Target: glutaredoxin from Brevibacillus: MANTVIIYTQTTCGPCQEEKMWLTSQQVAFEDRDIRKNDAYFQEAISLGASMTPVTLIKKEDGEDIIIHGFDKEALKEALSL

Starting nanobody (numbered sequentially along the chain): QVQLQESGGGLVQAGGSLRLSCAASGSIDDDDIMGWYRQAPGKEREFVAAIDSEGLSAYADSVKGRFTISRDNAKNTVYLQMNSLKPEDTAVYYCAVFNLLNPRRRYWGQGTQVTVSS

In silico complex, binder last:
Amino acid sequence: MANTVIIYTQTTCGPCQEEKMWLTSQQVAFEDRDIRKNDAYFQEAISLGASMTPVTLIKKEDGEDIIIHGFDKEALKEALSL
Amino acid sequence: QVQLQESGGGLVQAGGSLRLSCAASGSIDDDDIMGWYRQAPGKEREFVAAIDSEGLSAYADSVKGRFTISRDNAKNTVYLQMNSLKPEDTAVYYCAVFNLLNPRRRYWGQGTQVTVSS
């Protein structure tokens, strides 16, 4: 089943832009949730234990959700089987 | 460098209320978030609530509707009003200051014990 990829970001966040560019280059679809534009996204990110942006939530249909803090290319590759 | 001092913990019966306070000494930046985490014996530290300098707040699902976070920017103090307390809320509560754009700005208090008897 397809993974759902959600990235919690901020407009002024350099690593967030780097992660989005990298995910696009890998042809990985994702939903960008800007935490400064939506109270619900701020609440979601903090509830996931965010201490930085970006935070990437990967929802697996047949496994545990994976939460990645910061732009961690190696963790993303592993979680997305790239 | 920021130092955090919690107060207000204690023993309370289920259904009761407590109000935690945390005063920050040192410089608090406008983009800093103040909040509360908790750790029960044998469990990982978990998020409880956070609030930014403009009053935007977030809560863990387990505490929504029962806990209210507030912040006094002039005193650099964050508060957690805890109502309808349950035995499951028993934990050491830690004050935190952090900044999502600058992860090196991350500070913890020493913790205050909250014990909810059934």

All structures and binding effects described here were computed, and none was measured.

## Mutant 1: positions 100 and 103

L100→I + P103→G, both in CDR3, was predicted to bind worse than the starting design. L100 had packed against the target's A50, S51, M52 and T53, with a backbone-to-backbone hydrogen bond to T53, while P103 rested on M52. The mutant had no reliable pose. Branching near the backbone or losing proline's stiffness may have unsettled the loop.

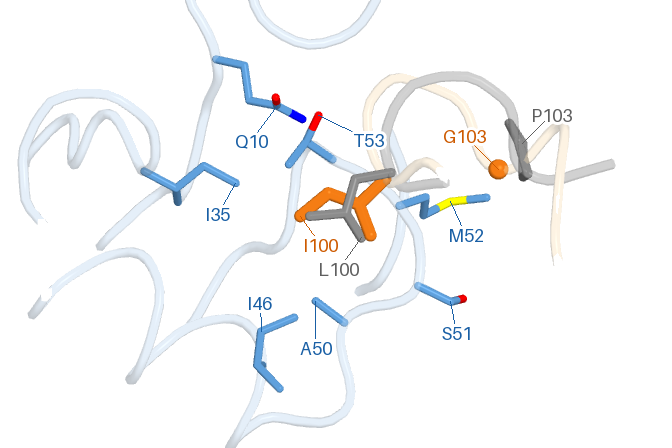
L100→I + P103→G near target residues A50 to T53, with old side chains gray, new ones orange and the target's residues blue. Only one of the repeated predictions is pictured each time, with dashes for its possible hydrogen bonds; only those that persist from model to model count as bonds in the text.

## Mutant 2: positions 99 and 106

N99→Y + R106→Q also diminished predicted binding. Both original CDR3 residues only grazed target S51, so their contacts do not explain why the model could no longer place the nanobody with confidence.

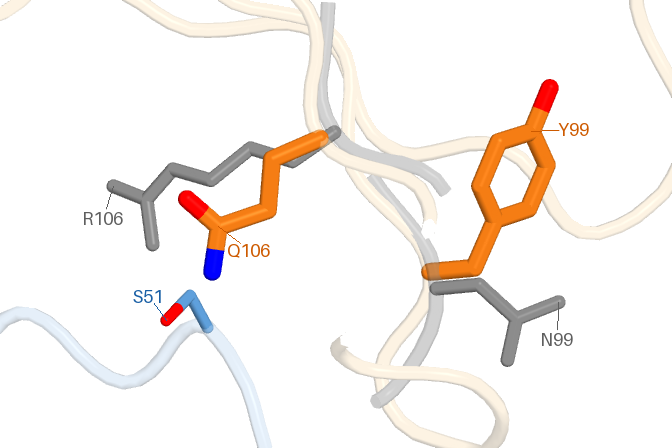
N99→Y + R106→Q near target S51.

## Mutant 3: positions 101 and 103

With L101→G + P103→S, the nanobody was predicted to bind worse. L101 had covered target Q10 and C13, and P103 had touched M52. The changes removed nonpolar surface and probably loosened CDR3, and no dependable pose emerged.

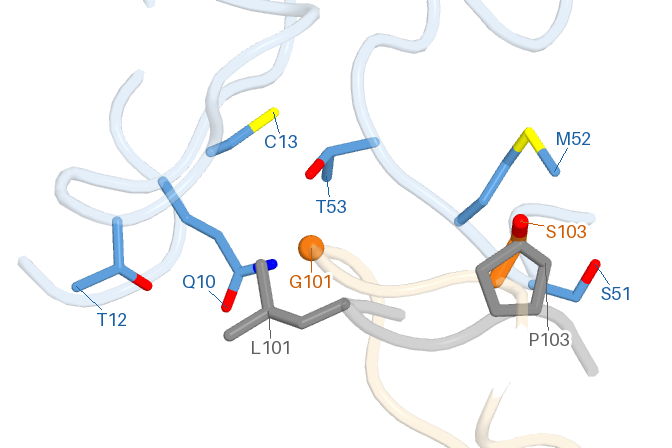
L101→G + P103→S beside target Q10, C13 and M52.

## Mutant 4: positions 56 and 106

L56→Y + R106→Y was predicted to boost binding and became the incumbent. In CDR2, L56 had reached only target D39, whereas the larger tyrosine lay across R36, N38, D39 and F42. Y106 made no lasting target contact. Elsewhere, binder D31 gained a salt bridge to target R36, binder D52 (originally paired with R36) packed on F42, and the backbone of binder S57 hydrogen-bonded to D39. The contacts point to position 56, though neither change was tested alone.

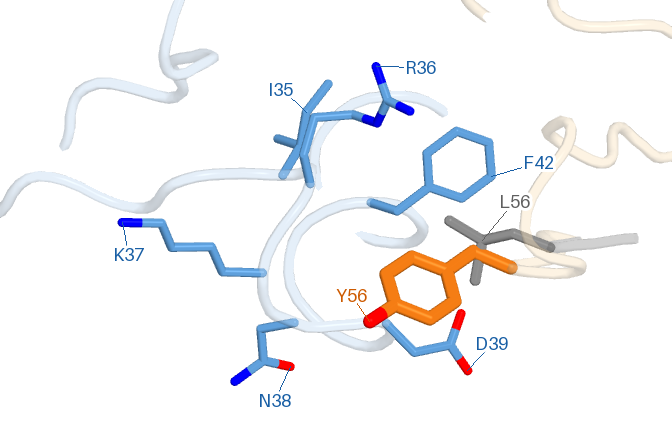
L56→Y against target R36, N38, D39 and F42.

## Mutant 5: positions 57 and 98

S57→P + F98→Y was predicted to bind far worse than the incumbent, with no trustworthy pose. Proline lacks a backbone NH and could have broken the hydrogen bond from position 57 to target D39. Tyrosine added a polar hydroxyl where F98 of CDR3 had met the greasy target I46. Either might have been responsible.

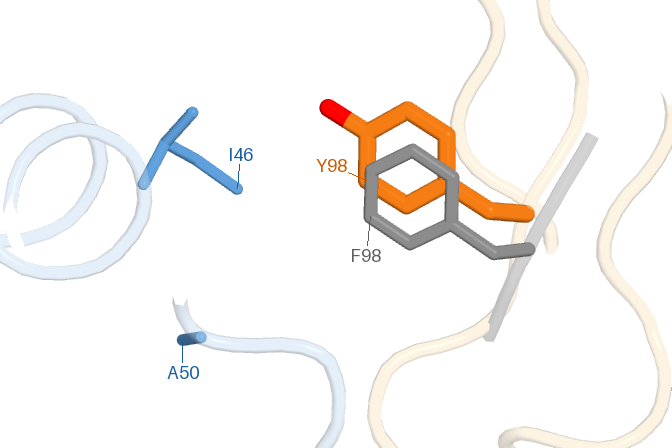
F98→Y near target I46 and A50.

## Mutant 6: position 100

L100→F on its own sharply diminished predicted binding. The leucine's packing along target A50 to T53 and its hydrogen bonds to T53 gave way to an uncertain pose. The larger ring apparently did not suit the interface as it then stood.

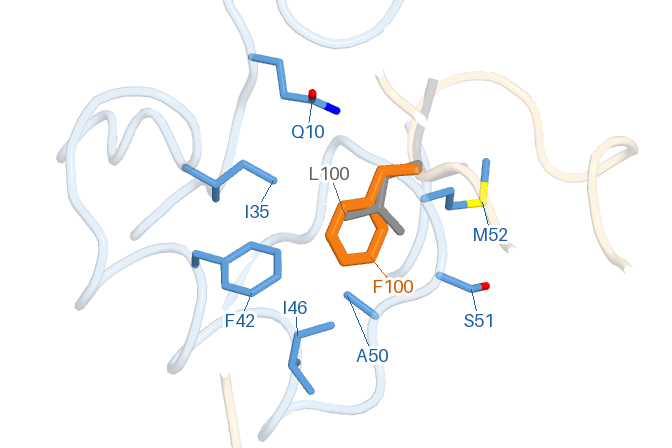
L100→F among target I35, A50, S51 and M52.

## Mutant 7: positions 52 and 101

D52→W + L101→Y was expected to bind much worse. Binder D52 had sat against target F42, and L101 against Q10 and C13. Two bulky rings may have crowded these sites, but without a credible pose their effects could not be separated.

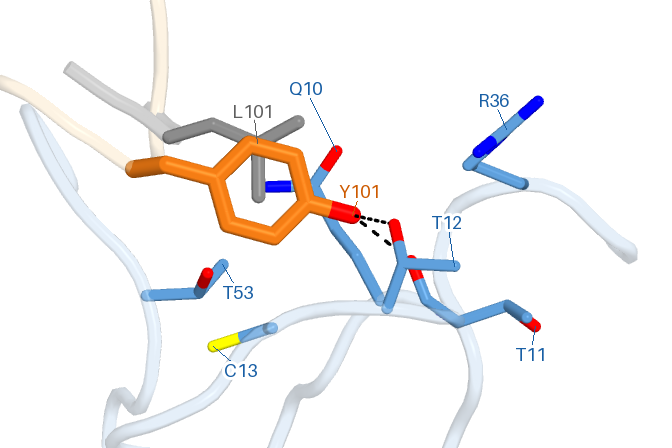
L101→Y near target Q10, T12 and C13.

## Mutant 8: positions 58 and 101

Predicted binding fell steeply with A58→Q + L101→G, and the placement became unreliable. A58 in CDR2 had nestled against F42, Q43 and I46 on a target helix, where glutamine may be too long. Glycine again removed the side chain that covered target Q10 and C13.

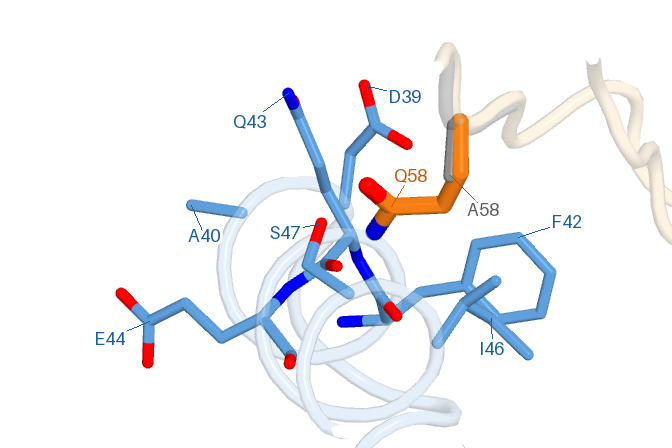
A58→Q, laid onto the incumbent's pose, near target F42, Q43 and I46.

## Mutant 9: position 58

A58→I alone was predicted to bind far worse and gave no convincing pose. Isoleucine is nonpolar, like target F42 and I46, so the likely problem was size: alanine's methyl group already touched the helix.

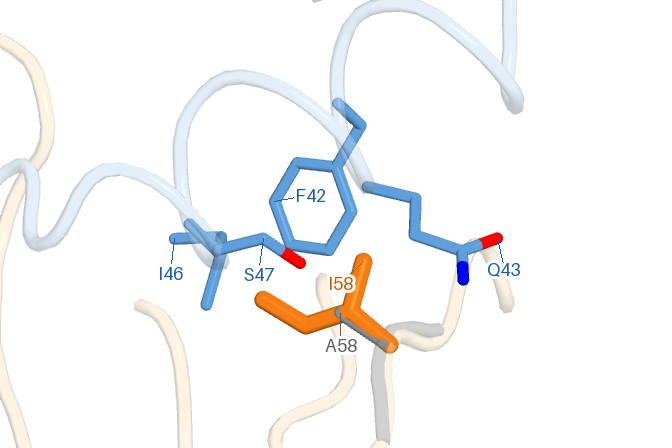
A58→I, laid onto the incumbent's pose, beside target F42, Q43 and I46.

## Mutant 10: positions 56 and 98

Y56→K + F98→W was predicted to diminish binding. K56 still packed on target R36, D39 and F42 and added a hydrogen bond to the R36 backbone, but lost N38. W98 only brushed target I46 and A50, where phenylalanine had packed on I46. The bond between binder S57 and target D39 also disappeared. The new hydrogen bond seemingly did not offset these losses.

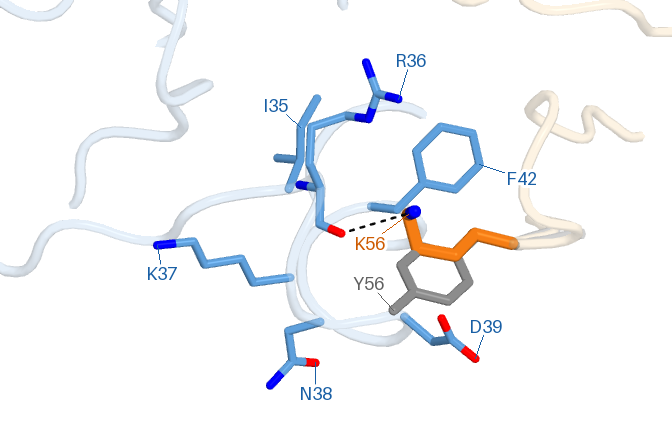
Y56→K beside target R36, D39 and F42.

## Mutant 11: positions 56 and 58

For Y56→F + A58→G, the prediction was much worse binding, with no settled pose. Position 56 kept a ring but lost its hydroxyl, and position 58 lost the methyl that met target F42, Q43 and I46. Glycine may also have made CDR2 too flexible.

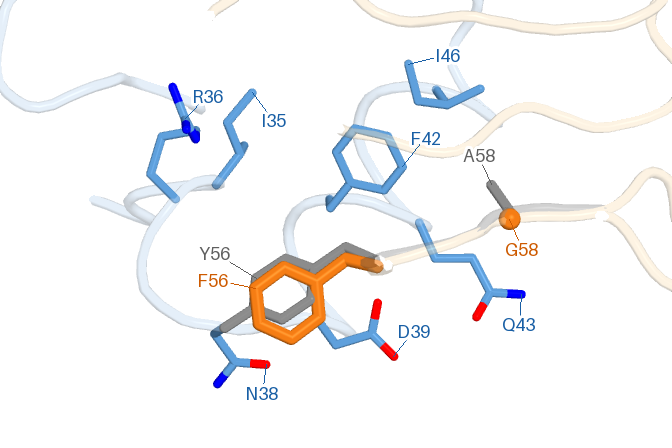
Y56→F + A58→G, laid onto the incumbent's pose, near target R36, D39, F42 and I46.

## Mutant 12: position 101

L101→Y by itself greatly diminished predicted binding. No firm pose remained, suggesting that tyrosine fitted poorly where leucine had met target Q10 and C13. This change could account for mutant 7, leaving the effect of D52→W unknown.

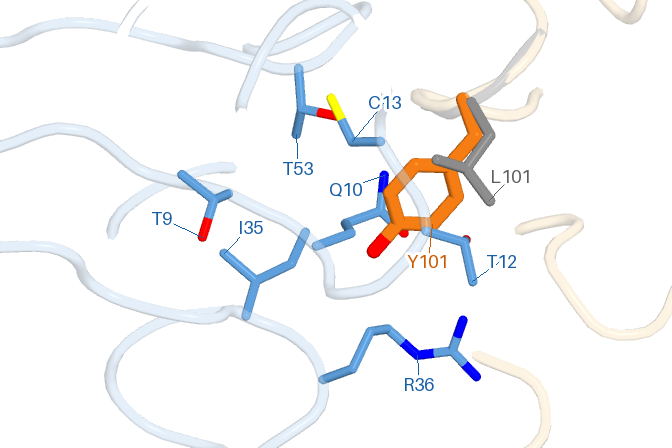
L101→Y, laid onto the incumbent's pose, near target Q10, T12 and C13.

## Mutant 13: positions 52 and 100

D52→F + L100→F was predicted to bind better and became the new incumbent. Where the aspartate had packed only on target F42, binder F52 covered I35, R36 and F42. F100 kept the contacts with target A50 to T53 and the backbone-to-backbone bond to T53, lost a second bond to T53, and also reached I35. The backbone of binder D30 gained a hydrogen bond to target R36, while Y56 came off target F42 and F98 came off I46.

L100→F alone had been strongly unfavorable, so its effect depended on position 52. Perhaps the two rings formed a shared hydrophobic patch over target I35. D52→F was never tried alone.

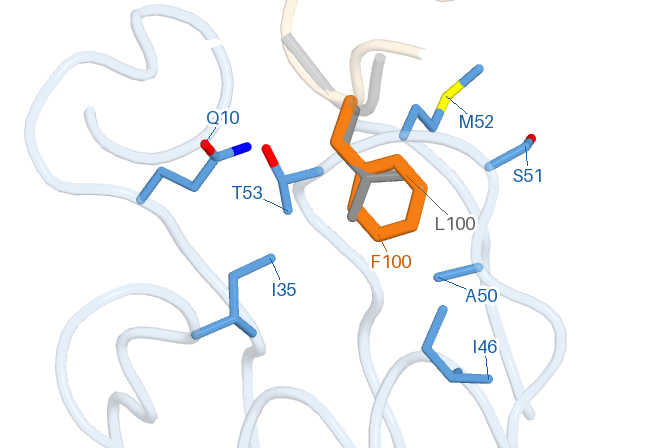
L100→F against target I35 and A50 to T53.

## Mutant 14: position 56

Y56→I was predicted to boost binding substantially, and it took over as the incumbent. The tyrosine had by then been lying on target R36, K37, N38 and D39. Isoleucine gave up K37, kept the rest and restored the contact with F42. A compact, branched side chain plausibly fitted better alongside the binder's new F52.

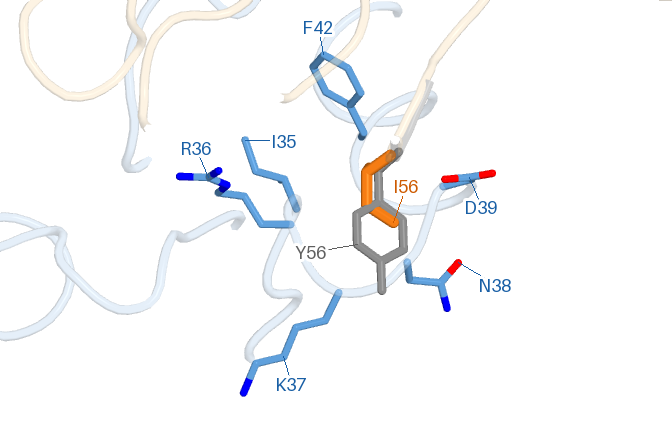
Y56→I against target R36, N38, D39 and F42.

## Mutant 15: positions 54 and 100

E54→D + F100→R was predicted to bind far worse, and its pose was uncertain. E54 in CDR2 had formed a salt bridge with target R36, which the shorter aspartate might struggle to reach. Arginine put a charge where F100 had covered the nonpolar target I35 and M52.

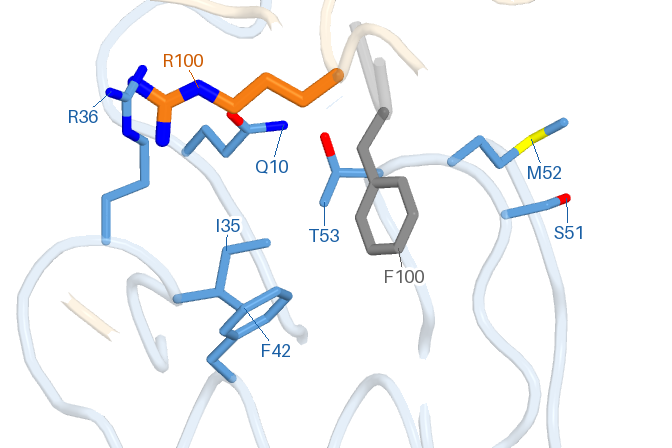
F100→R, laid onto the incumbent's pose, near target I35, R36 and M52.

## Mutant 16: positions 55 and 57

G55→S + S57→D in CDR2 strongly diminished predicted binding. Serine at 55 barely reached target D39, like the glycine before it. D57 kept the backbone hydrogen bond to D39 but brought its own negative charge close to that aspartate. Repulsion is the likeliest explanation, although losing glycine could also have strained the loop.

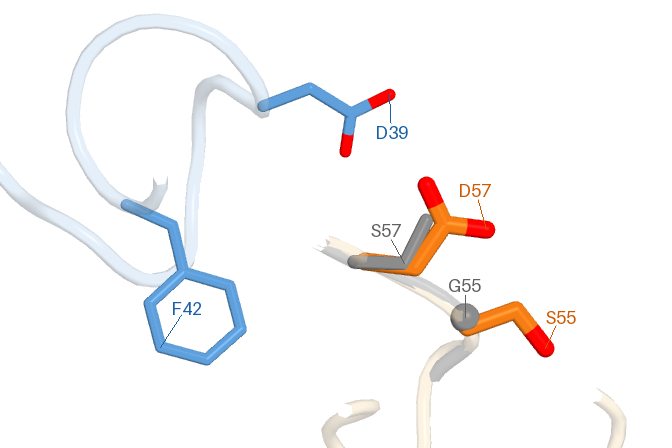
G55→S + S57→D near target D39 and F42.

## What the predictions favor

The best design was mutant 14, carrying D52→F + L56→I + L100→F + R106→Y. It was predicted to bind far better than the starting nanobody, with a confidently modelled interface.

Final sequence: QVQLQESGGGLVQAGGSLRLSCAASGSIDDDDIMGWYRQAPGKEREFVAAIFSEGISAYADSVKGRFTISRDNAKNTVYLQMNSLKPEDTAVYYCAVFNFLNPRRYYWGQGTQVTVSS

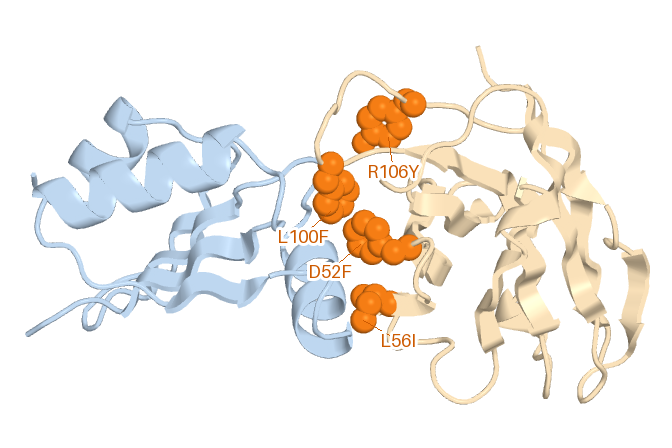
The final complex, with the target pale blue, the binder pale orange and side chains that differ from the start as orange spheres.

The predictions favor nonpolar cover for target I35, F42 and M52: phenylalanines at binder positions 52 and 100 together, with isoleucine at 56. Binder I33 and A50 add packing on target F42, and framework F47 meets I46. Position 58 appears to need a small residue such as alanine. In CDR3, the models favor keeping L101 on target Q10 and C13, and P103 on M52.

Around this core, acidic binder residues D31 and E54 pair with target R36. The binder's backbone at 30, 57, 59 and 100 hydrogen-bonds to target R36, D39, Q43 and T53, respectively.

The clearest things to avoid are bulk at 58, tyrosine at 101, and phenylalanine at 100 while 52 is still aspartate. On weaker evidence from paired changes, the predictions also disfavor an acid next to target D39, a charge at 100, and glycine or proline substitutions in the contacting loops.